Client: The target is a pyrin domain-containing protein from Percomorphaceae.

Target sequence: MTKIKEDLWNTLEDLTHEQLKQFQWFLKQENILEGFSAIPEARLERADRQDTVDRMVEKYGCTAALQMSIRILEKISRNDLAERLSSNSLQVKGMLKESKNTNLKNIK

Starting minibinder sequence: SNFAAVIIRLFMRILRRYFTPEEVRRLNEAIRLIEEEGDEDEAIRIVAEVKPAVIRRKRERAAAAQ

Co-folded model of the target and the binder:
Amino acid sequence: MTKIKEDLWNTLEDLTHEQLKQFQWFLKQENILEGFSAIPEARLERADRQDTVDRMVEKYGCTAALQMSIRILEKISRNDLAERLSSNSLQVKGMLKESKNTNLKNIK
Amino acid sequence: SNFAAVIIRLFMRILRRYFTPEEVRRLNEAIRLIEEEGDEDEAIRIVAEVKPAVIRRKRERAAAAQ
């Protein structure tokens, strides 16, 4: 949970101001991700990058916030960030919880 | 629950151009193991093998394009 919010925040930190406004504009649109409603404009008014992450996670939860973010990054032509975010989210340590990851390393 | 399967699907969709057909089949099996069998340990073994190969291939193609 905290790791995902941190990854989302780091991703939004690499957006220019104009790209952040575009990202937020897409969050206000319906149908960016099937079955998830738009964030109301009032919730994003004057939102900085951290506020934007908080609003996404509050409304959608971490999993859908990640899906939404990757979709929007594609729409604003930041595929480099979409690739990085998807790769960073696919962490063996985060998927296994720490104790189980050790067993994978020792099977040789 | 299905967070791991969602993340694998995102990874496959975004980086699909760097996958071999065999890697696609293996990651689809990882998703099936999670969603149908609840076997996250085996799914993670698959990811641990496939992810580095895909990322290395992406890096190699970026270097070759210079």
């Amino acid at each position: 949970m905290t790791k995902i919010k941190e990854d989302l925040w780091n991703t939004l930190e690499d957006l220019t101001h104009e790209q952040l406004k575009q990202f937020q504009w897409f969050l206000k649109q319906e149908n960016i991700l099937e079955g998830f409603s738009a964030i109301p404009e009032a919730r994003l008014e004057r939102a900085d990058r951290q506020d934007t992450v908080d609003r996404m996670v509050e409304k959608y939860g971490c999993t859908a916030a990640l899906q939404m973010s990757i979709r929007i990054l594609e729409k604003i032509s930041r595929n480099d960030l979409a690739e990085r975010l998807s790769s960073n989210s696919l962490q063996v340590k985060g998927m296994l919880k720490e104790s189980k990851n050790t067993n994978l390393k020792n099977i040789k | 629950s299905n967070f791991a399967a969602v993340i694998i699907r995102l990874f496959m969709r975004i980086l699909r151009r760097y996958f071999t057909p065999e890697e696609v089949r293996r990651l689809n099996e990882a998703i099936r193991l999670i969603e149908e069998e609840g076997d996250e340990d085996e799914a993670i073994r698959i990811v641990a093998e496939v992810k580095p190969a895909v990322i290395r291939r992406k890096r190699e193609r970026a270097a070759a394009a210079q």

Consultant: All structures and effects on binding here are computational predictions, not measurements.

Client: The first candidate is A4W+I55S. Binder Ala4, in helix 1, grazes target Met95, and binder Ile55, in helix 3, grazes target Ser87. Does it gain or lose affinity against its parent, the starting design?

Consultant: It is predicted to lose a great deal, so the parent stays. No reliable bound arrangement emerges. Tryptophan may be too bulky here, but neither replacement can be blamed individually.

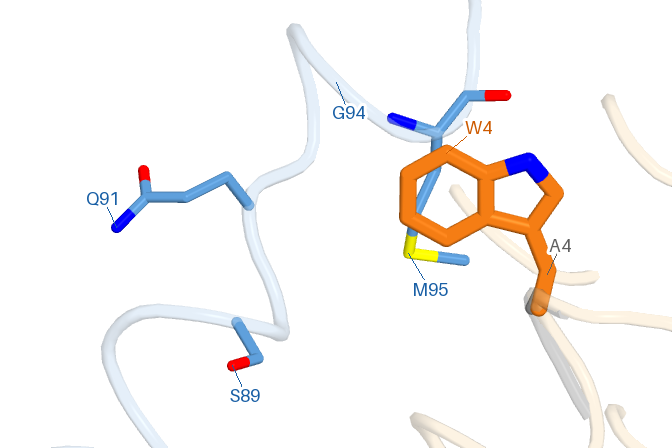
A4W is overlaid on the parent's pose near target Ser89, Gln91, Gly94 and Met95, with the old side chain gray, the new one orange and target residues blue. These views use one predicted model apiece and draw its polar contacts as dashes; a bond that most other predictions lack is treated as absent in the text.

Client: Binder Ile14, in helix 1, rests against target Ile70, Glu74, Ala82, Glu83 and Ser86. Does I14V sacrifice binding strength?

Consultant: No, predicted strength improves greatly, and this becomes the parent. Valine keeps target Ala82, Glu83 and Ser86 while letting go of Ile70 and Glu74. It is still branched and nonpolar but one carbon smaller, so it may relieve crowding between the helices.

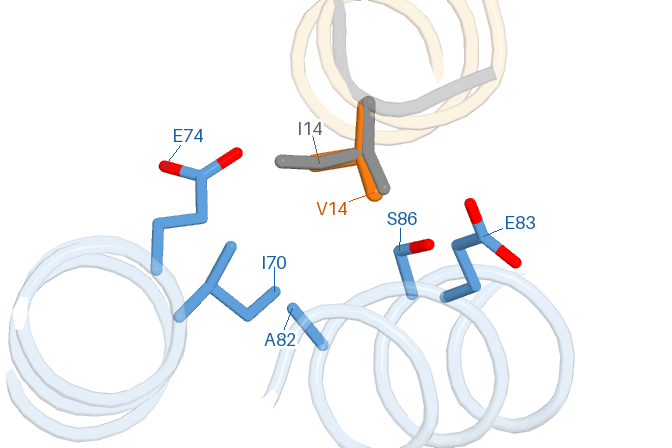
I14V is shown with target Ile70, Glu74, Ala82, Glu83 and Ser86.

Client: Binder Phe3, in helix 1, lies against target Ile4 and Thr63, while binder Ala48, in helix 3, just reaches target Val92. Will the target be bound less tightly after F3G+A48L?

Consultant: No, about equally tightly in the prediction, so the parent stays. Glycine only brushes target Thr63, and leucine settles against target Val92. Either the ring is dispensable or the leucine makes up for it.

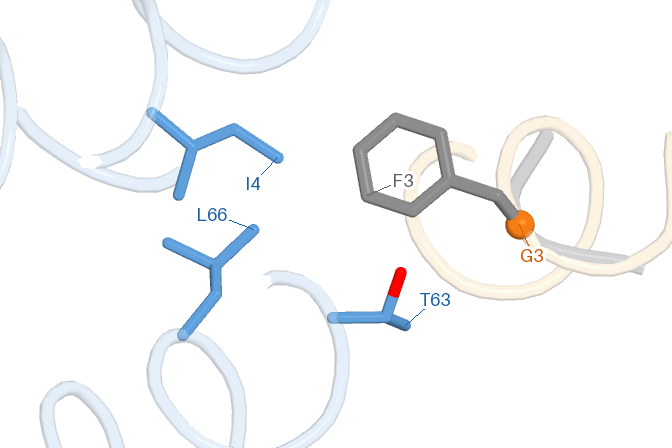
F3G is shown with target Ile4, Thr63 and Leu66.

Client: Binder Lys58, in helix 3, leans on target Glu83 and forms a salt bridge with it. What's the effect of K58R?

Consultant: Neutral, as modelled, and lysine stays. Arginine makes the same contact and salt bridge, suggesting that either long, positive side chain suits this acidic partner.

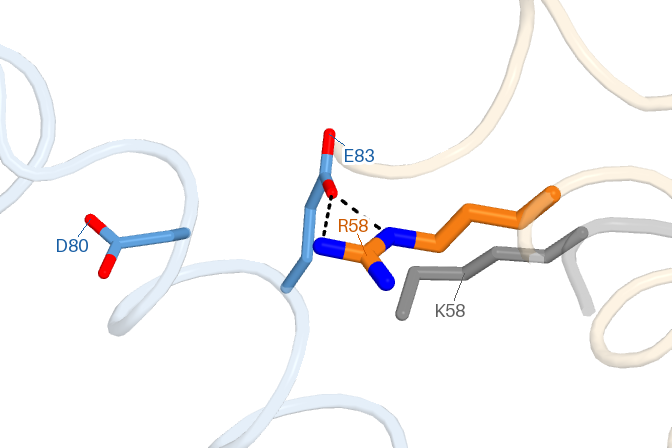
K58R is shown with target Asp80 and Glu83.

Client: Binder Phe11, in helix 1, covers target Ser87 and Leu90. Is F11A expected to keep, gain or lose binding?

Consultant: It is expected to lose binding and is set aside. Alanine retains only target Leu90. Binder Leu15 picks up target Ser86 and Ser87, and binder Tyr18 hydrogen-bonds to target Glu83, but binder Lys58 loses its salt bridge. The new contacts apparently cannot replace that bridge and the ring's broad surface.

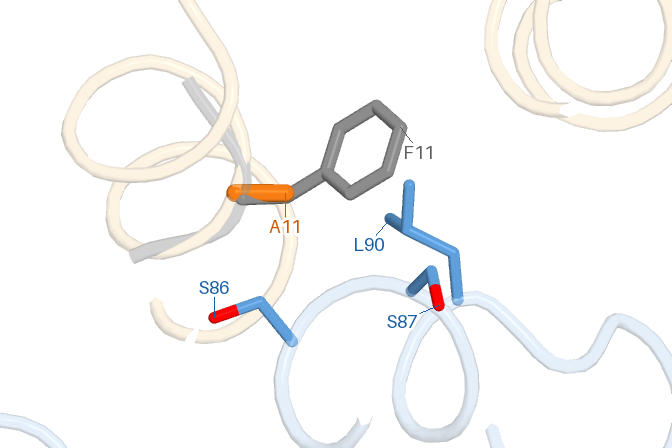
F11A is shown with target Ser86, Ser87 and Leu90.

Client: In binder helix 1, Val14 meets target Ala82, Glu83 and Ser86, and its neighbor Leu15 meets that same glutamate. Does V14S+L15K gain or lose affinity compared with the parent?

Consultant: Predicted affinity falls steeply, and the parent stands. The binder cannot be placed with confidence, so there are no contacts to interpret. Making two adjacent nonpolar residues polar probably undermines packing, even with an acidic partner available for lysine.

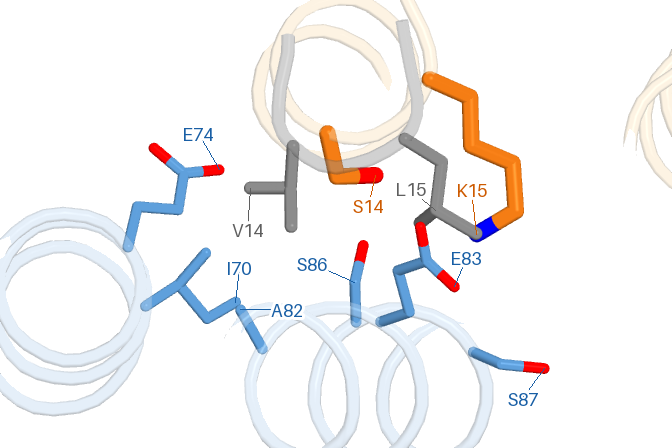
V14S+L15K is shown with target Ile70, Glu74, Ala82, Glu83, Ser86 and Ser87.

Client: Binder Phe3 contacts target Ile4 and Thr63, and binder Ile55 skims target Ser87. Will the target be bound less tightly after F3P+I55E?

Consultant: No, more tightly by prediction, and both replacements join I14V in the parent. Proline hardly reaches target Thr63, while glutamate hydrogen-bonds to target Ser87. That bond may help, and proline often fits near the start of a helix, but their contributions cannot be separated.

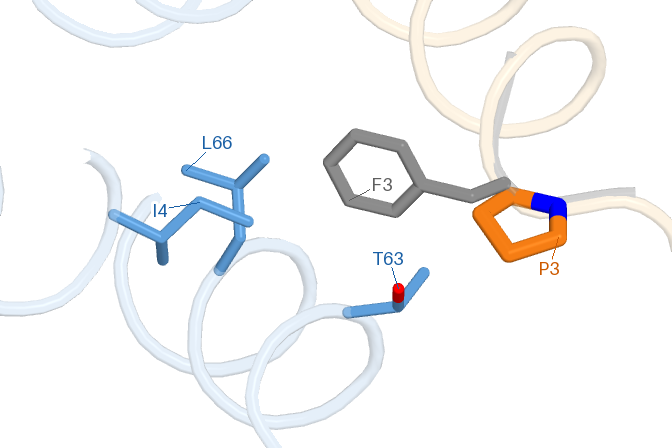
F3P is shown with target Ile4, Thr63 and Leu66.

Client: Binder Ile8, in helix 1, makes glancing contact with target Leu90. How does I8L affect binding?

Consultant: Neutral is the prediction, so isoleucine stays. Leucine sits more fully against target Leu90, but other binder residues already surround that side chain, which may leave little to gain.

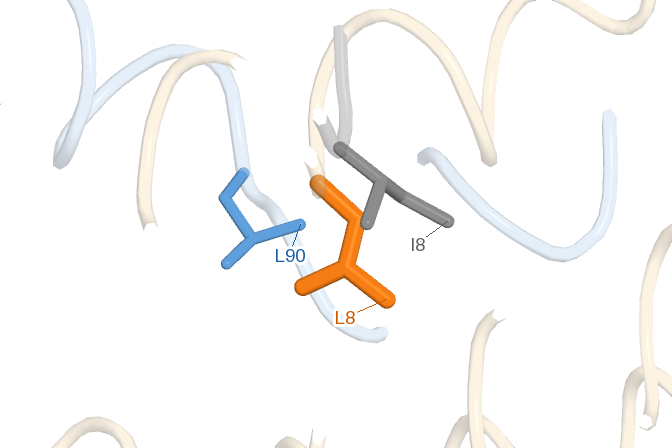
I8L is shown with target Leu90.

Client: Binder Val6, in helix 1, sits against target Thr63 and Gln67. Should V6N keep, gain or lose binding?

Consultant: A loss is expected, so valine stays. Asparagine keeps just a faint touch on target Thr63, and binder Val47 loses target Val92. Although valine's partners are polar, it probably fits against their carbon atoms better than an amide that needs hydrogen bonds.

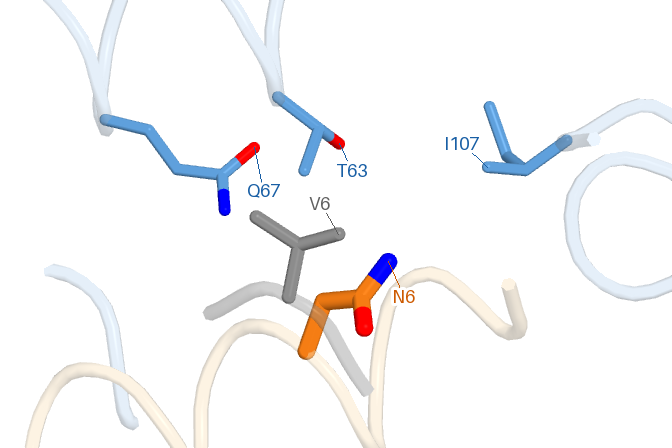
V6N is shown with target Thr63, Gln67 and Ile107.

Client: Binder Lys51, in helix 3, hydrogen-bonds to the backbone of target Ser87 and Leu90 and lies along Leu90. Explain whether K51Y gains or loses affinity.

Consultant: It loses heavily in predicted affinity and is dropped. Tyrosine contacts target Ser87, Leu90 and Leu96 without the hydrogen bonds. Binder Ile8 gains target Met95, but binder Phe11 and Val47 lose target Ser87 and Val92, respectively. Lysine's flexible, charged tip likely caps backbone carbonyls at the end of the target helix, which a rigid ring does poorly.

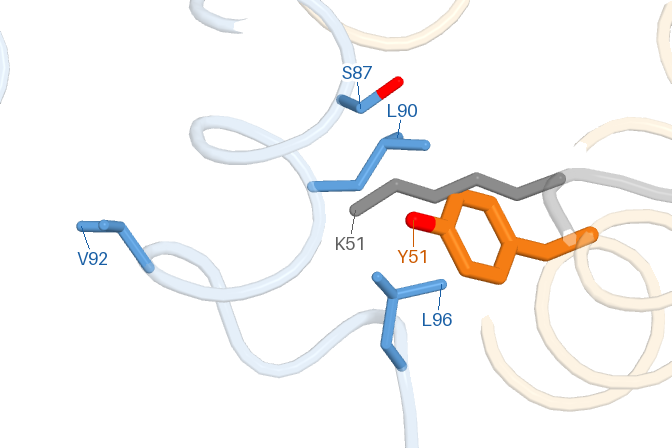
K51Y is shown with target Ser87, Leu90, Val92 and Leu96.

Client: In helix 1, binder Leu10 nestles against target Leu66, Gln67 and Ile70. Binder Arg13 forms a salt bridge with target Glu74, near the like charge of target Arg71. Does L10I+R13Q sacrifice binding strength?

Consultant: Yes, computed strength falls, and the parent stays. Isoleucine keeps leucine's partners and adds target Ser86, but glutamine finds no lasting contact, and binder Ile7 loses target Leu66. Losing the bridge may outweigh any relief from repulsion, though the altered branching could also contribute.

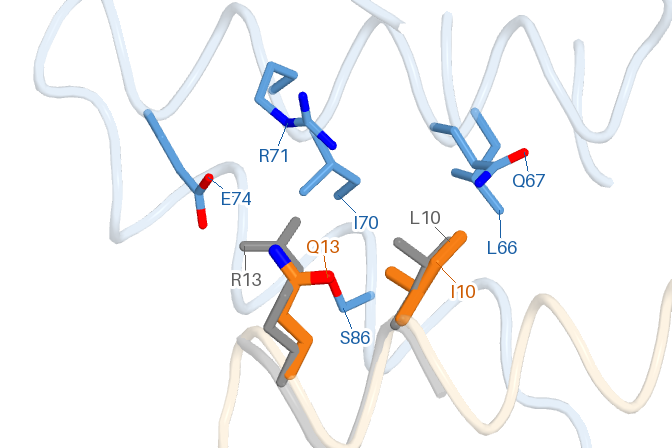
L10I+R13Q is shown with target Leu66, Gln67, Ile70, Arg71, Glu74 and Ser86.

Client: Binder Ile7, in helix 1, contacts target Leu66, Ser89 and Leu90, while binder Lys51 holds the target backbone at Ser87 and Leu90. Will binding be less tight after I7A+K51L?

Consultant: Yes, far less tight as modelled, so neither is kept. Alanine scarcely reaches target Ser89 and Leu90, and leucine meets target Gln91 instead of lysine's partners. Binder Phe11 and Val47 again lose target Ser87 and Val92. Lost nonpolar packing and lost hydrogen bonds could both matter.

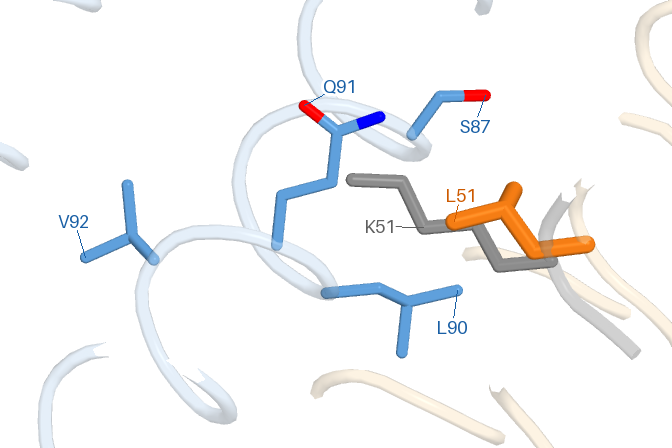
K51L is shown with target Ser87, Leu90, Gln91 and Val92.

Client: L15S+K51Q replaces that same backbone-binding lysine, along with binder Leu15, which rests on target Glu83. What's the effect?

Consultant: Negative, and strongly so in the prediction, leaving the parent in place. Serine only brushes target Ser86. Glutamine still contacts target Leu90 but keeps only the backbone bond to Ser87. Binder Lys58 trades its salt bridge for a hydrogen bond to target Ser87, and binder Phe11 and Val47 lose the same contacts as before. A neutral amide may be a poor stand-in for lysine, though serine may share the blame.

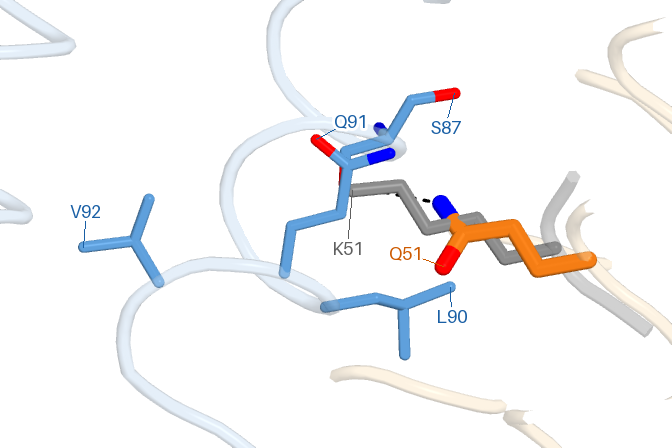
K51Q is shown with target Ser87, Leu90, Gln91 and Val92.

Client: With binder Leu10 set against target Leu66, Gln67 and Ile70, is L10W likely to keep, gain or lose binding?

Consultant: A large loss is predicted, so leucine stays. Tryptophan retains target Gln67 and Ile70 but exchanges Leu66 for Leu33. Its double ring is probably too large to sit where leucine does.

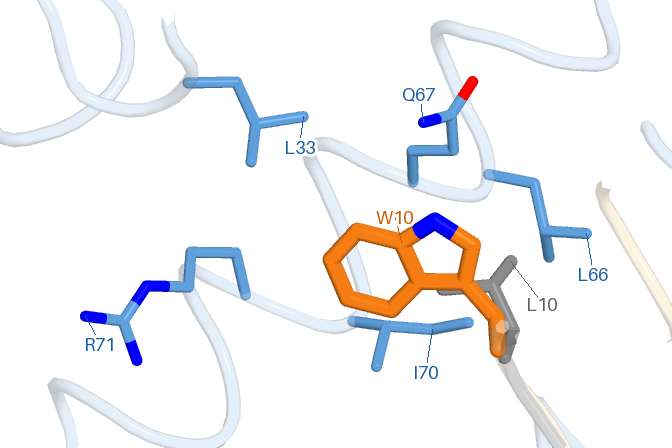
L10W is shown with target Leu33, Leu66, Gln67, Ile70 and Arg71.

Client: Binder Val47, in helix 3, touches the target's loop residues Leu90, Val92 and Met95. Does V47L gain or lose affinity?

Consultant: Neither; predicted affinity is about the same, and valine stays. Leucine holds target Leu90 and Val92 but gives up Met95. The loop seems to accommodate a slightly larger nonpolar side chain.

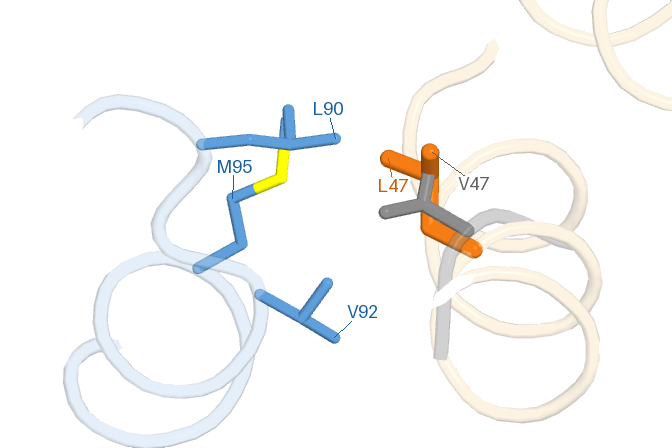
V47L is shown with target Leu90, Val92 and Met95.

Client: Binder Leu15 rests on target Glu83. Does L15V sacrifice binding strength?

Consultant: Yes, modelled strength drops, so leucine stays. Valine still touches target Glu83, while binder Lys51 adds packing against target Ser87 and binder Val47 loses target Val92. These contacts do not clearly explain the drop. Valine's shorter reach or weaker preference for helices may be responsible.

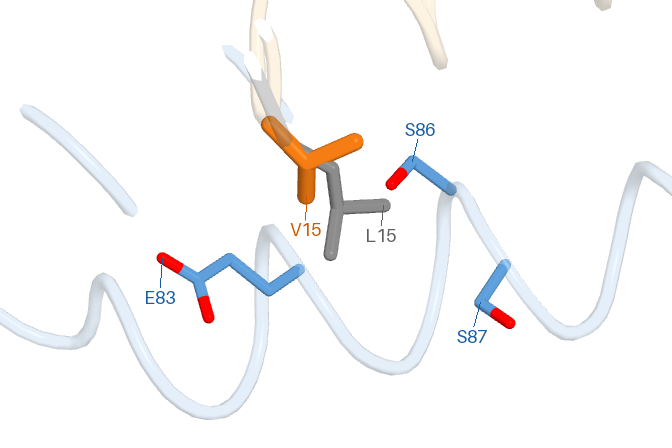
L15V is shown with target Glu83, Ser86 and Ser87.

Client: Which candidate ranks highest overall?

Consultant: The one carrying F3P+I14V+I55E. It is predicted to bind far better than the starting design, and its interface is modelled with confidence.

Its sequence is: SNPAAVIIRLFMRVLRRYFTPEEVRRLNEAIRLIEEEGDEDEAIRIVAEVKPAVERRKRERAAAAQ

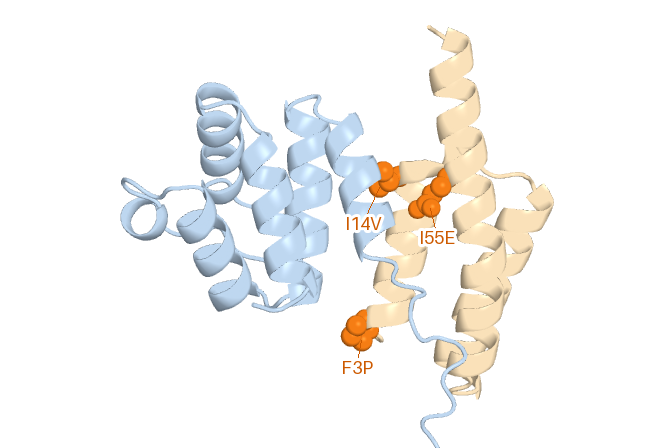
The whole final complex shows the target in pale blue and the binder in pale orange, with the F3P+I14V+I55E side chains as orange spheres.

Client: What does this target want from a binder?

Consultant: The predictions favor a closely fitted nonpolar face on binder helix 1. Its Val6, Ile7, Leu10 and Phe11 cover target Thr63, Leu66, Gln67, Ile70 and Leu90. Size appears to matter in both directions: the binder does better with valine than isoleucine at 14, leucine than tryptophan at 10, phenylalanine than alanine at 11, and leucine than valine at 15.

On binder helix 3, they favor Lys51 bonding to the target backbone at Ser87 and Leu90, valine or leucine at 47 against the target loop, and lysine or arginine at 58 facing target Glu83. In the best design, binder Arg17 also pairs with that glutamate and binder Ile44 contacts target Met95, though neither is varied. Support for binder Pro3, Ile7, Arg13 and Glu55 comes only from paired replacements.

They argue against making the binder's nonpolar face polar, crowding it with bulky rings, or giving up Lys51's hydrogen bonds. Extra contact alone does not ensure better predicted binding.